A phenylalanine ended the target chain, placing an aromatic ring at one edge of a binding site built largely from β-strands. The target was a TF-B3 domain-containing protein from Oryza, possibly a single domain of it, and the binder was an 86-residue minibinder.

Target sequence: MNETFMKQDRVYFSKEFSVNHLKPLMDDATVQIQVQALEGPSTNMILHRSTDHCCNLKKGWADFAVNNNIKLQTVCILHFYKTSHLGATIDIF

Starting binder: DPPFTKIRIFIMAGGKNIQMPIDEKFLEKLKKNKEKVVDAVRILFDGGSLDSEKYEKVKEKYKDNPDLIFFAEEVFEAMKEVLKNQ

No binder here was made or tested; every structure and binding effect was computed.

At the start, the binder's first strand paired with the target strand carrying C76 and L78. Binder I9 lay against target F13, F17, L78 and F80, while the binder's first helix covered target V75 and the terminal F93. Each trial edited the working design, meaning the best binder so far, and was compared with it.

Trial 1, R8→S, was predicted to be affinity-neutral. In the binder's first strand, arginine had lain across target I77 and H79. Serine touched target F17 instead, and binder I7 picked up H79. The long arginine therefore seemed dispensable, but serine offered no advantage and was not kept.

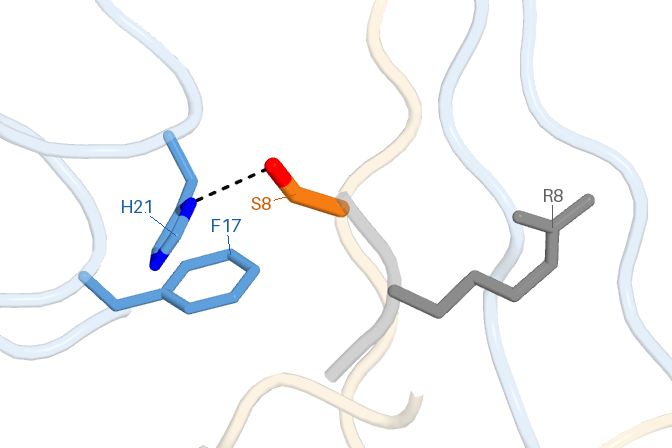
R8→S near target F17 and H21, with the old binder laid onto the new pose, the old side chain gray, the new one orange and target residues blue. In every panel, a dashed line is a polar contact in that particular model; the text follows the consensus of the predictions, so the two can differ.

In trial 2, the G15→S variant was no different from the working design in predicted binding. The loop glycine had made a backbone hydrogen bond to target Q8, which serine only grazed. Binder K6 and R8 gained backbone bonds to target F80 and L78, possibly offsetting the loss. Glycine stayed.

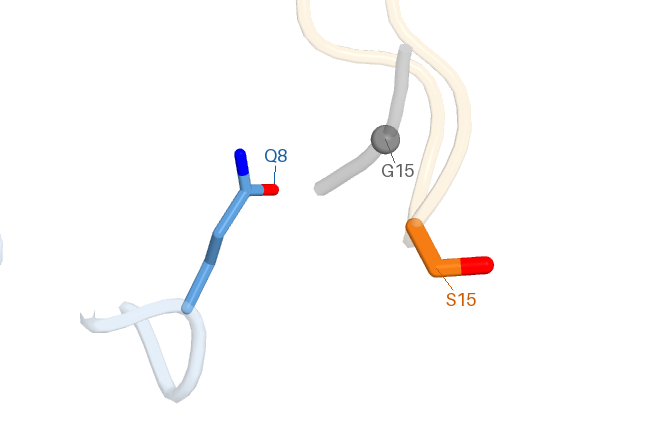
G15→S beside target Q8.

Trial 3 changed the binder by I9→V/I11→L/F45→W, with no net effect on modelled binding. Both strand residues gave up their backbone bonds and their packing on target L78, with V9 moving to target I77 and L11 to target V75. On the helix, W45 lay against target Q73 as phenylalanine had. The strand apparently had more than one way to sit, and the edits were set aside.

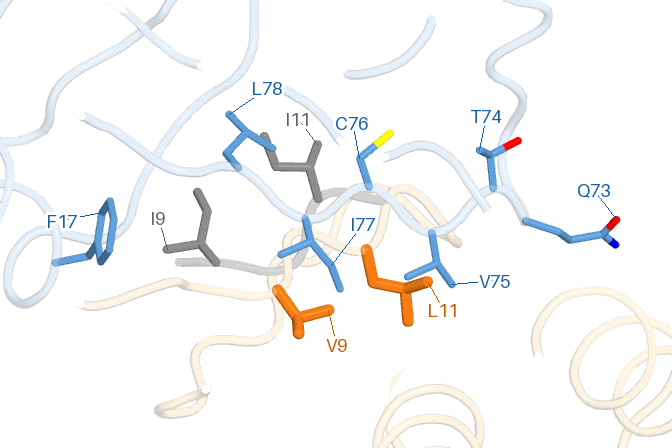
I9→V and I11→L with target F17 and the stretch from Q73 to L78.

In trial 4, the I7→V/L27→M variant was predicted to engage the target less strongly than the working design did. Strand residue I7 had rested on target F17 and H21, and helix residue L27 on target I77. The variant could not be placed reliably, leaving no new contacts to interpret. Either edit might have disturbed the nonpolar packing, and neither was kept.

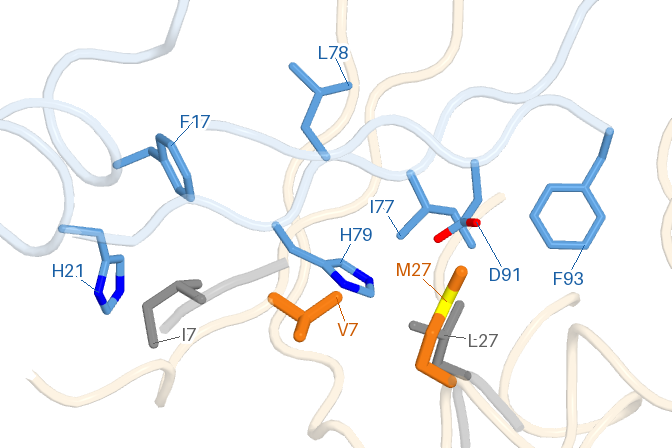
I7→V and L27→M with target F17, H21, I77, H79 and F93.

In trial 5, the binder with N17→G matched the working design in the prediction. This second-strand asparagine had hydrogen-bonded to the backbone of target Y12, which glycine scarcely reached. The binder shifted, its Q19 leaving target F13 while its R8 gained target H21 and F80. Gains and losses may have balanced, and asparagine remained.

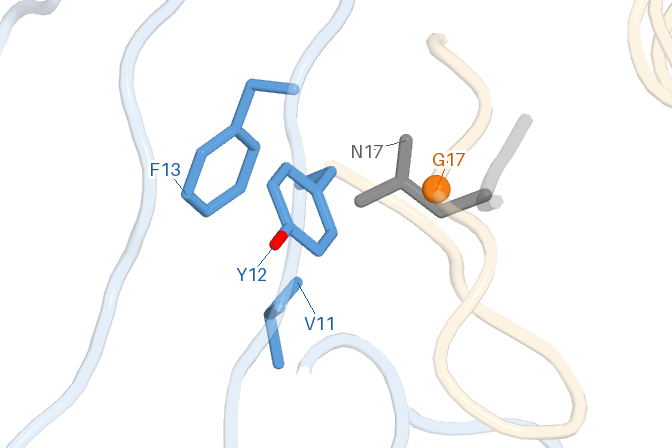
N17→G beside target V11, Y12 and F13.

Trial 6, K31→D, was classed as affinity-reducing by the calculation. The helix lysine had formed a salt bridge with target D91, and the aspartate variant had no dependable bound structure. Repulsion between two neighbouring carboxylates was a plausible cause. Lysine was retained.

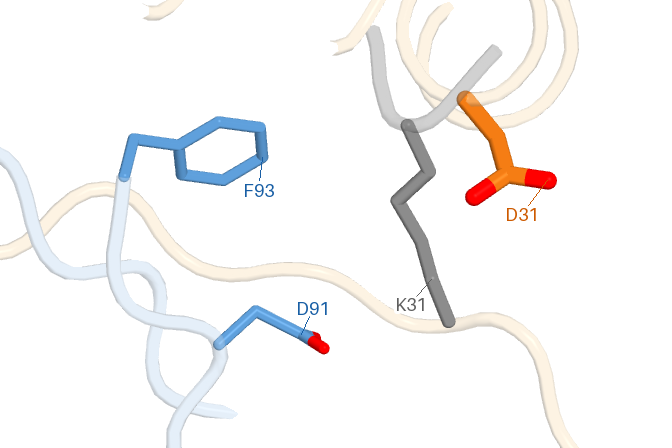
K31→D near target D91 and F93, with the variant laid onto the earlier design's pose.

In trial 7, the R8→L variant was a far stronger predicted binder than the working design, and replaced it. Where arginine had faced target I77 and H79, leucine packed on target F13 and F17 and made a backbone hydrogen bond to L78. The binder shifted, its K6 pairing with target F80, its I7 meeting H79 and its I9 meeting I77. Binder K31 lost its salt bridge to target D91.

Side chains alternate between the faces of a β-strand, and L8 had taken over much of the former role of I9, so the strand seemed to have slipped by one residue. Leucine probably suited the aromatic patch because it offered nonpolar bulk, which the serine of trial 1 lacked, without arginine's charge.

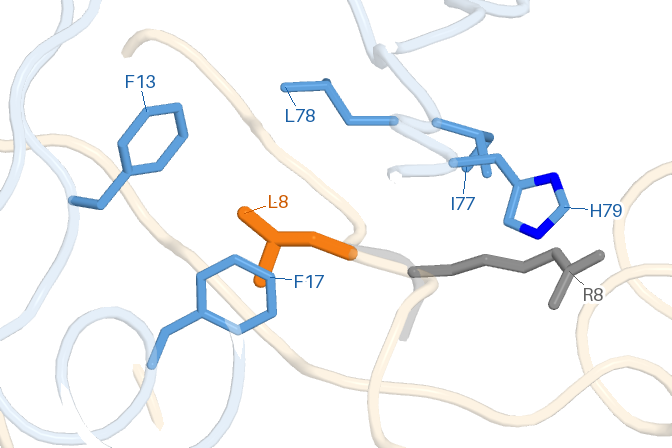
R8→L among target F13, F17, I77, L78 and H79.

Trial 8 changed the binder by I7→Y/K34→R, and the predicted result was enhanced binding. Isoleucine had touched target H79, whereas the broader tyrosine covered both H79 and I77. On the helix, arginine kept the salt bridge to target D91 and the packing on F93 that K34 had been making since the shift. The added ring contact was a reasonable explanation, although the edits were not tested apart. Both entered the working design.

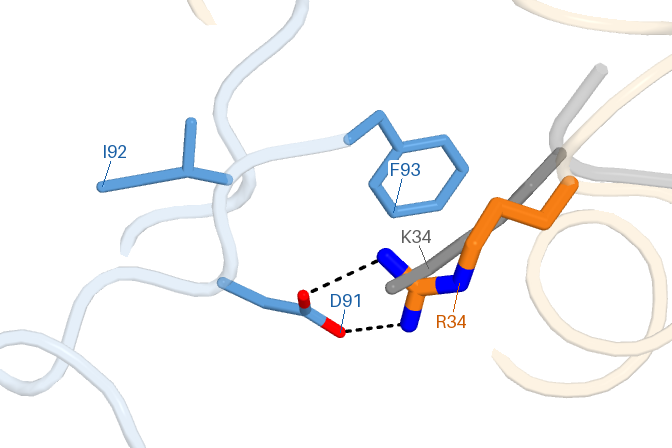
K34→R beside target D91, I92 and F93.

In trial 9, the I9→K variant engaged the target far less strongly in the model than the working design did. Isoleucine had packed on target I77, but lysine went to H79 and the binder moved. Binder Y7 lost target I77 and H79, and binder L8 lost target F13. New hydrogen bonds from the second strand to target Y12 and S14 did not make up for this. A charged residue seemed a poor partner for the nonpolar I77, and the edit was dropped.

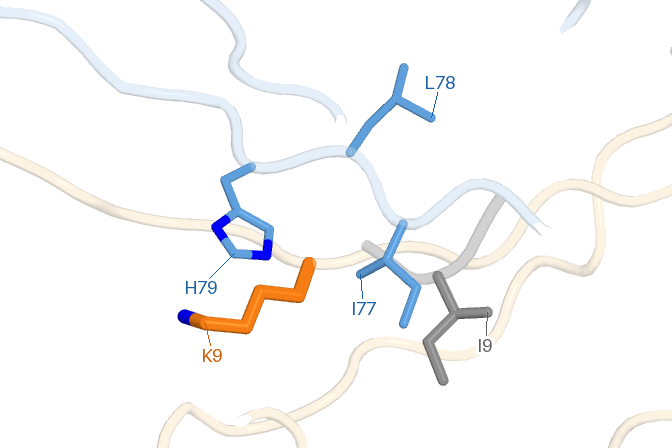
I9→K near target I77, L78 and H79, with the old binder laid onto the new pose.

In trial 10, the binder with R34→S was predicted to underperform the working design by a wide margin. Serine still touched target F93 but could not replace the salt bridge to D91. Binder K31 took up that bridge, while binder I9 lost target I77. A long, positive side chain at 34 may have helped seat helix and strand together, so that a bridge from 31 was no substitute. Arginine stayed.

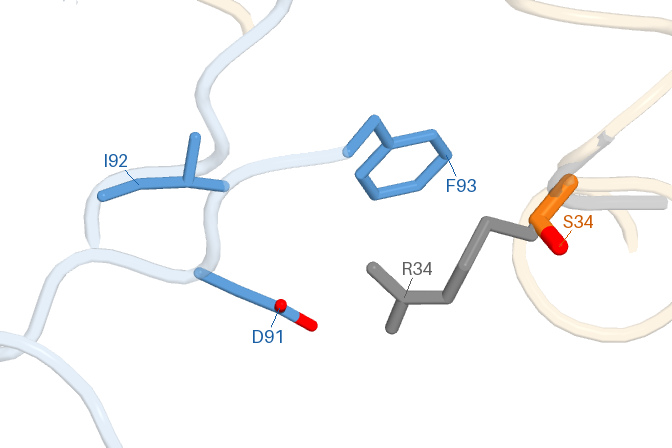
R34→S beside target D91, I92 and F93.

Trial 11, V41→D, was computed to be affinity-reducing. The helix valine had packed on target Q73 and V75, and aspartate kept only V75. Binder I9, M12 and V37 also lost target I77, K71 and V75, respectively. Holding a carboxylate against a nonpolar surface costs hydration, which may have loosened the surrounding interface. The edit was discarded.

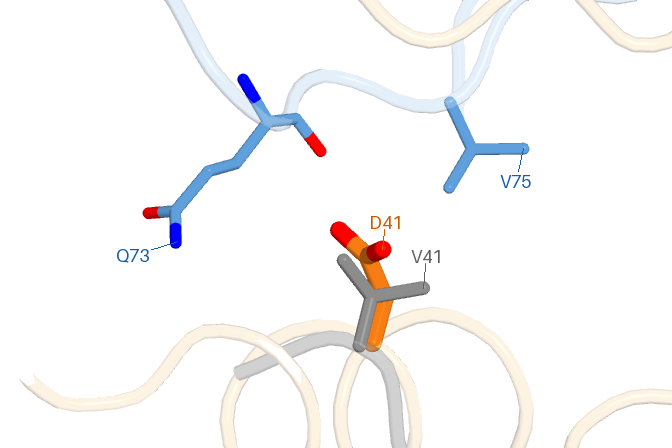
V41→D against target Q73 and V75.

In trial 12, the Y7→L/L8→I variant was a weaker predicted binder than the working design. L7 held target H79 but not I77. I8 kept target F17 and the backbone bond to L78, but no longer packed on F13 or L78. Binder I22 gained target I77, and binder V37 lost target V75. Both edits preserved nonpolar character, so shape and reach probably mattered, though their shares could not be separated. Neither was adopted.

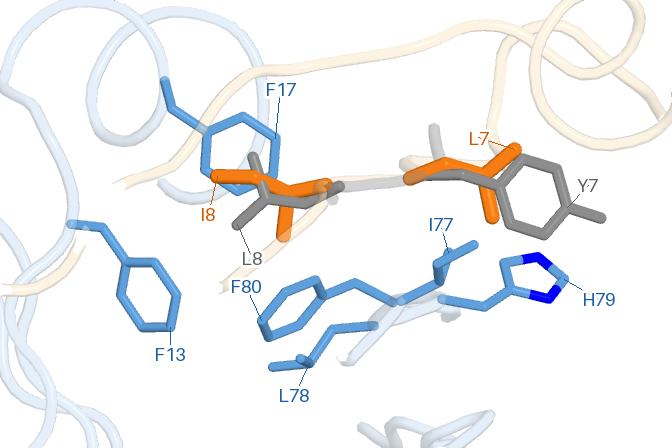
Y7→L and L8→I with target F13, F17 and I77 through F80.

Trial 13 changed the binder by F10→I/M12→Q/V41→L, and severe impairment of binding was predicted. I10 exchanged target V11 for F13, keeping L78 and the backbone bond to C76. Q12 preserved the backbone bond to target Q73 but shed methionine's packing on target F5, I70, K71 and L72. On the helix, L41 held target V75 but lost Q73, and binder I11 and V37 lost contacts in the same area. The trial alone could not show which loss mattered, and the set was rejected.

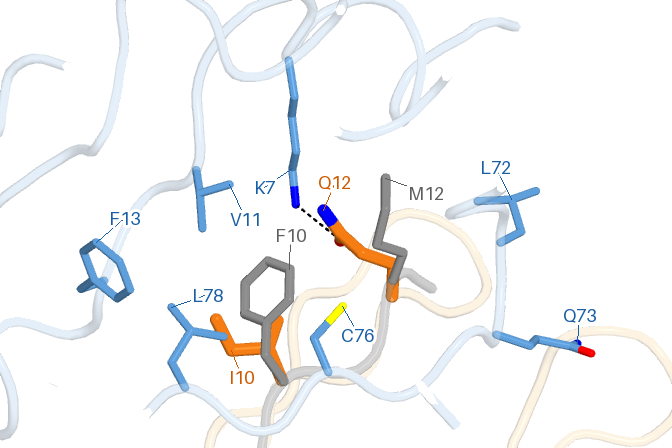
F10→I and M12→Q with target V11, F13, L72, Q73, C76 and L78.

In trial 14, the R34→D variant was expected to engage the target less strongly than the working design did. As with serine, target F93 stayed in contact, the bridge to target D91 passed to binder K31, and binder I9 lost target I77. This again argued for a positive charge at 34, and arginine remained. The contacts did not explain why aspartate, despite sharing the charge of D91, cost less than serine.

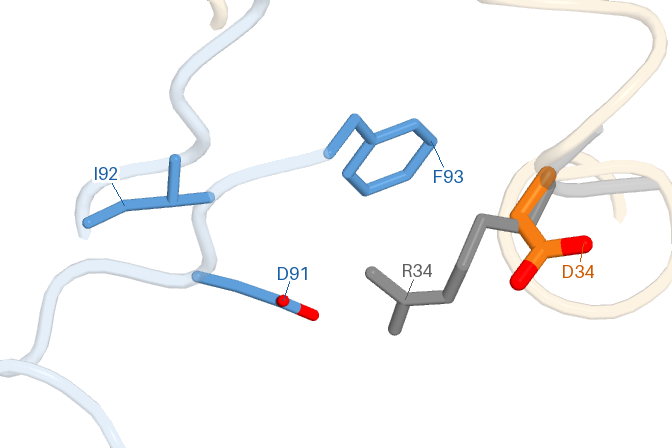
R34→D beside target D91, I92 and F93.

In trial 15, the binder with M12→Q was predicted to outbind the working design, and took its place. Glutamine kept the strand's backbone bond to target Q73 while giving up the packing on target F5, I70, K71 and L72. Those contacts did not account for the gain, though a polar side chain may have been more comfortable at this end of the strand. The setback in trial 13 now pointed toward F10→I, V41→L or the combination of edits.

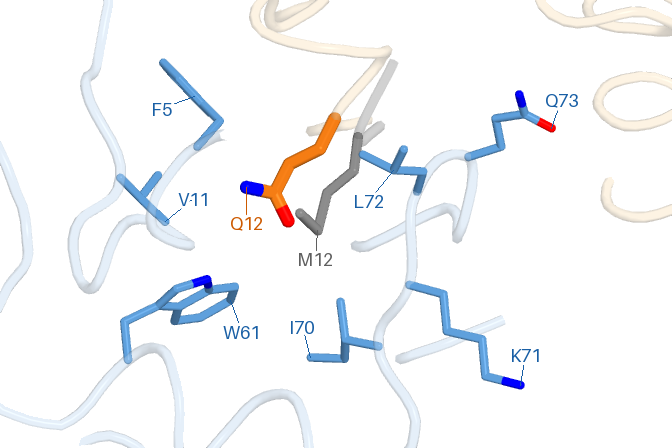
M12→Q near target F5, V11, W61 and I70 through Q73.

Trial 16, Y7→W/I9→W/F10→W, was rated as sharply affinity-reducing in the prediction. W7 left target I77 and H79 for F13, F17, L78 and F80. W9 left I77 for target V11, W61 and C76, taking the backbone bond to C76, while W10 made only glancing contact. Binder I11 and V37 both lost target V75. The bulky rings appeared to have pushed the strand out of its register, though no single one could be blamed. None was kept.

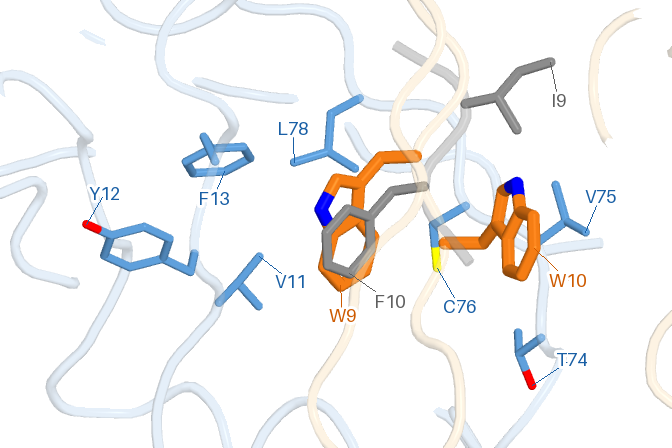
I9→W and F10→W with target V11 through F13, T74 through C76, and L78.

In trial 17, the R34→K/A40→V/F45→L variant was indistinguishable from the working design in computed binding. Lysine preserved both the salt bridge to target D91 and the packing on F93, consistent with either long, positive residue serving there. Helix position 40 had no lasting target contact before or after. L45 stayed against target Q73 and added a backbone hydrogen bond to it, and binder K31 gained target F93. The working design stood.

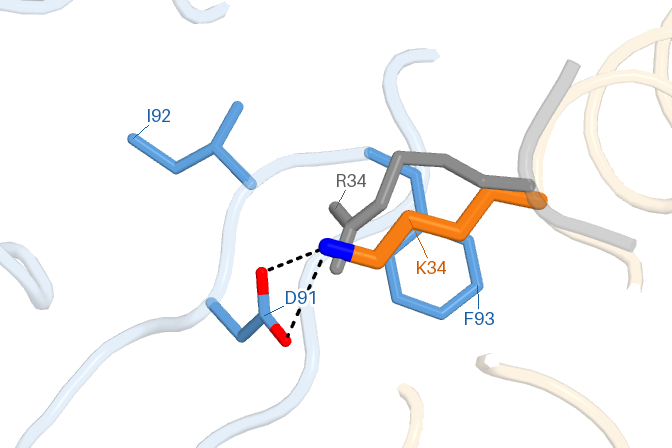
R34→K beside target D91, I92 and F93.

Trial 18 changed the binder by T5→E/K6→A/F10→M, and enhanced binding was predicted. Threonine had only brushed target H21, whereas E5 hydrogen-bonded to target H79 and packed on Y81. Lysine had made little contact, whereas A6 sat against target F17 and H21 and paired with the backbone of F80. M10 kept phenylalanine's contacts with target V11, L78 and C76 and also reached W61.

Binder F4 gained a backbone bond to target K82, binder A13 met target Q73, and binder N17 bonded to the backbone of target Y12. Longer strand pairing and the flexible reach of methionine may both have helped, but no edit was isolated. All were carried forward.

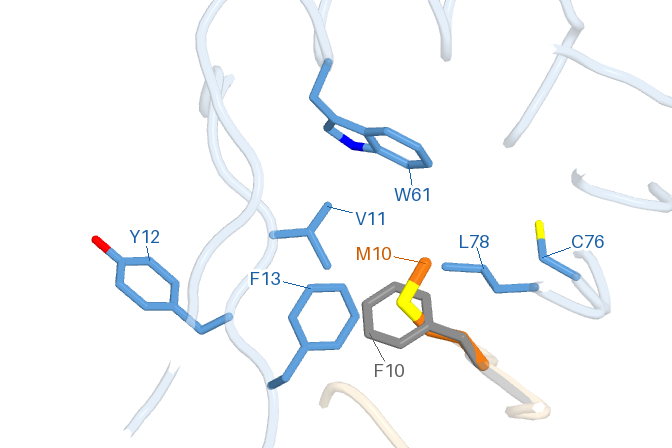
F10→M among target V11, Y12, F13, W61, C76 and L78.

That variant was the best design overall. It differed from the start by T5→E/K6→A/I7→Y/R8→L/F10→M/M12→Q/K34→R, had a confidently modelled interface, and was predicted to bind far more strongly.

Final binder: DPPFEAYLIMIQAGGKNIQMPIDEKFLEKLKKNREKVVDAVRILFDGGSLDSEKYEKVKEKYKDNPDLIFFAEEVFEAMKEVLKNQ

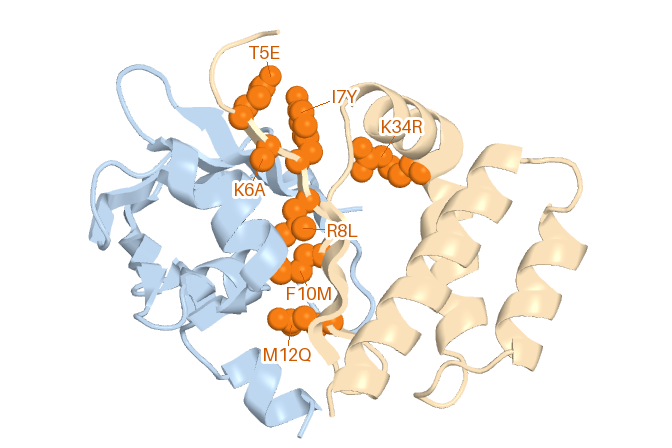
The whole final complex, with the target pale blue, the binder pale orange and the side chains that differ from the start as orange spheres.

Taken together, the predictions favored a binder strand whose residues 4, 6, 8, 10 and 12 paired with the backbone of target K82, F80, L78, C76 and Q73. On one face, the clearest preference was for leucine at 8 against target F13 and F17, with glutamine favored over methionine at 12. Small alanine at 6 and flexible methionine at 10 fitted that face too, though both were supported only as part of a group. On the other face, the favored design placed glutamate at 5 and tyrosine at 7 by target H79, also from grouped edits, and nonpolar isoleucine at 9 on target I77.

From the binder's helix, the predictions favored a long, positive side chain at 34 for target D91 and F93, and a compact nonpolar one at 41 for target V75 and Q73. They disfavored lysine at 9, aspartate at 31, 34 or 41, serine at 34, and crowding the paired strand with several tryptophans.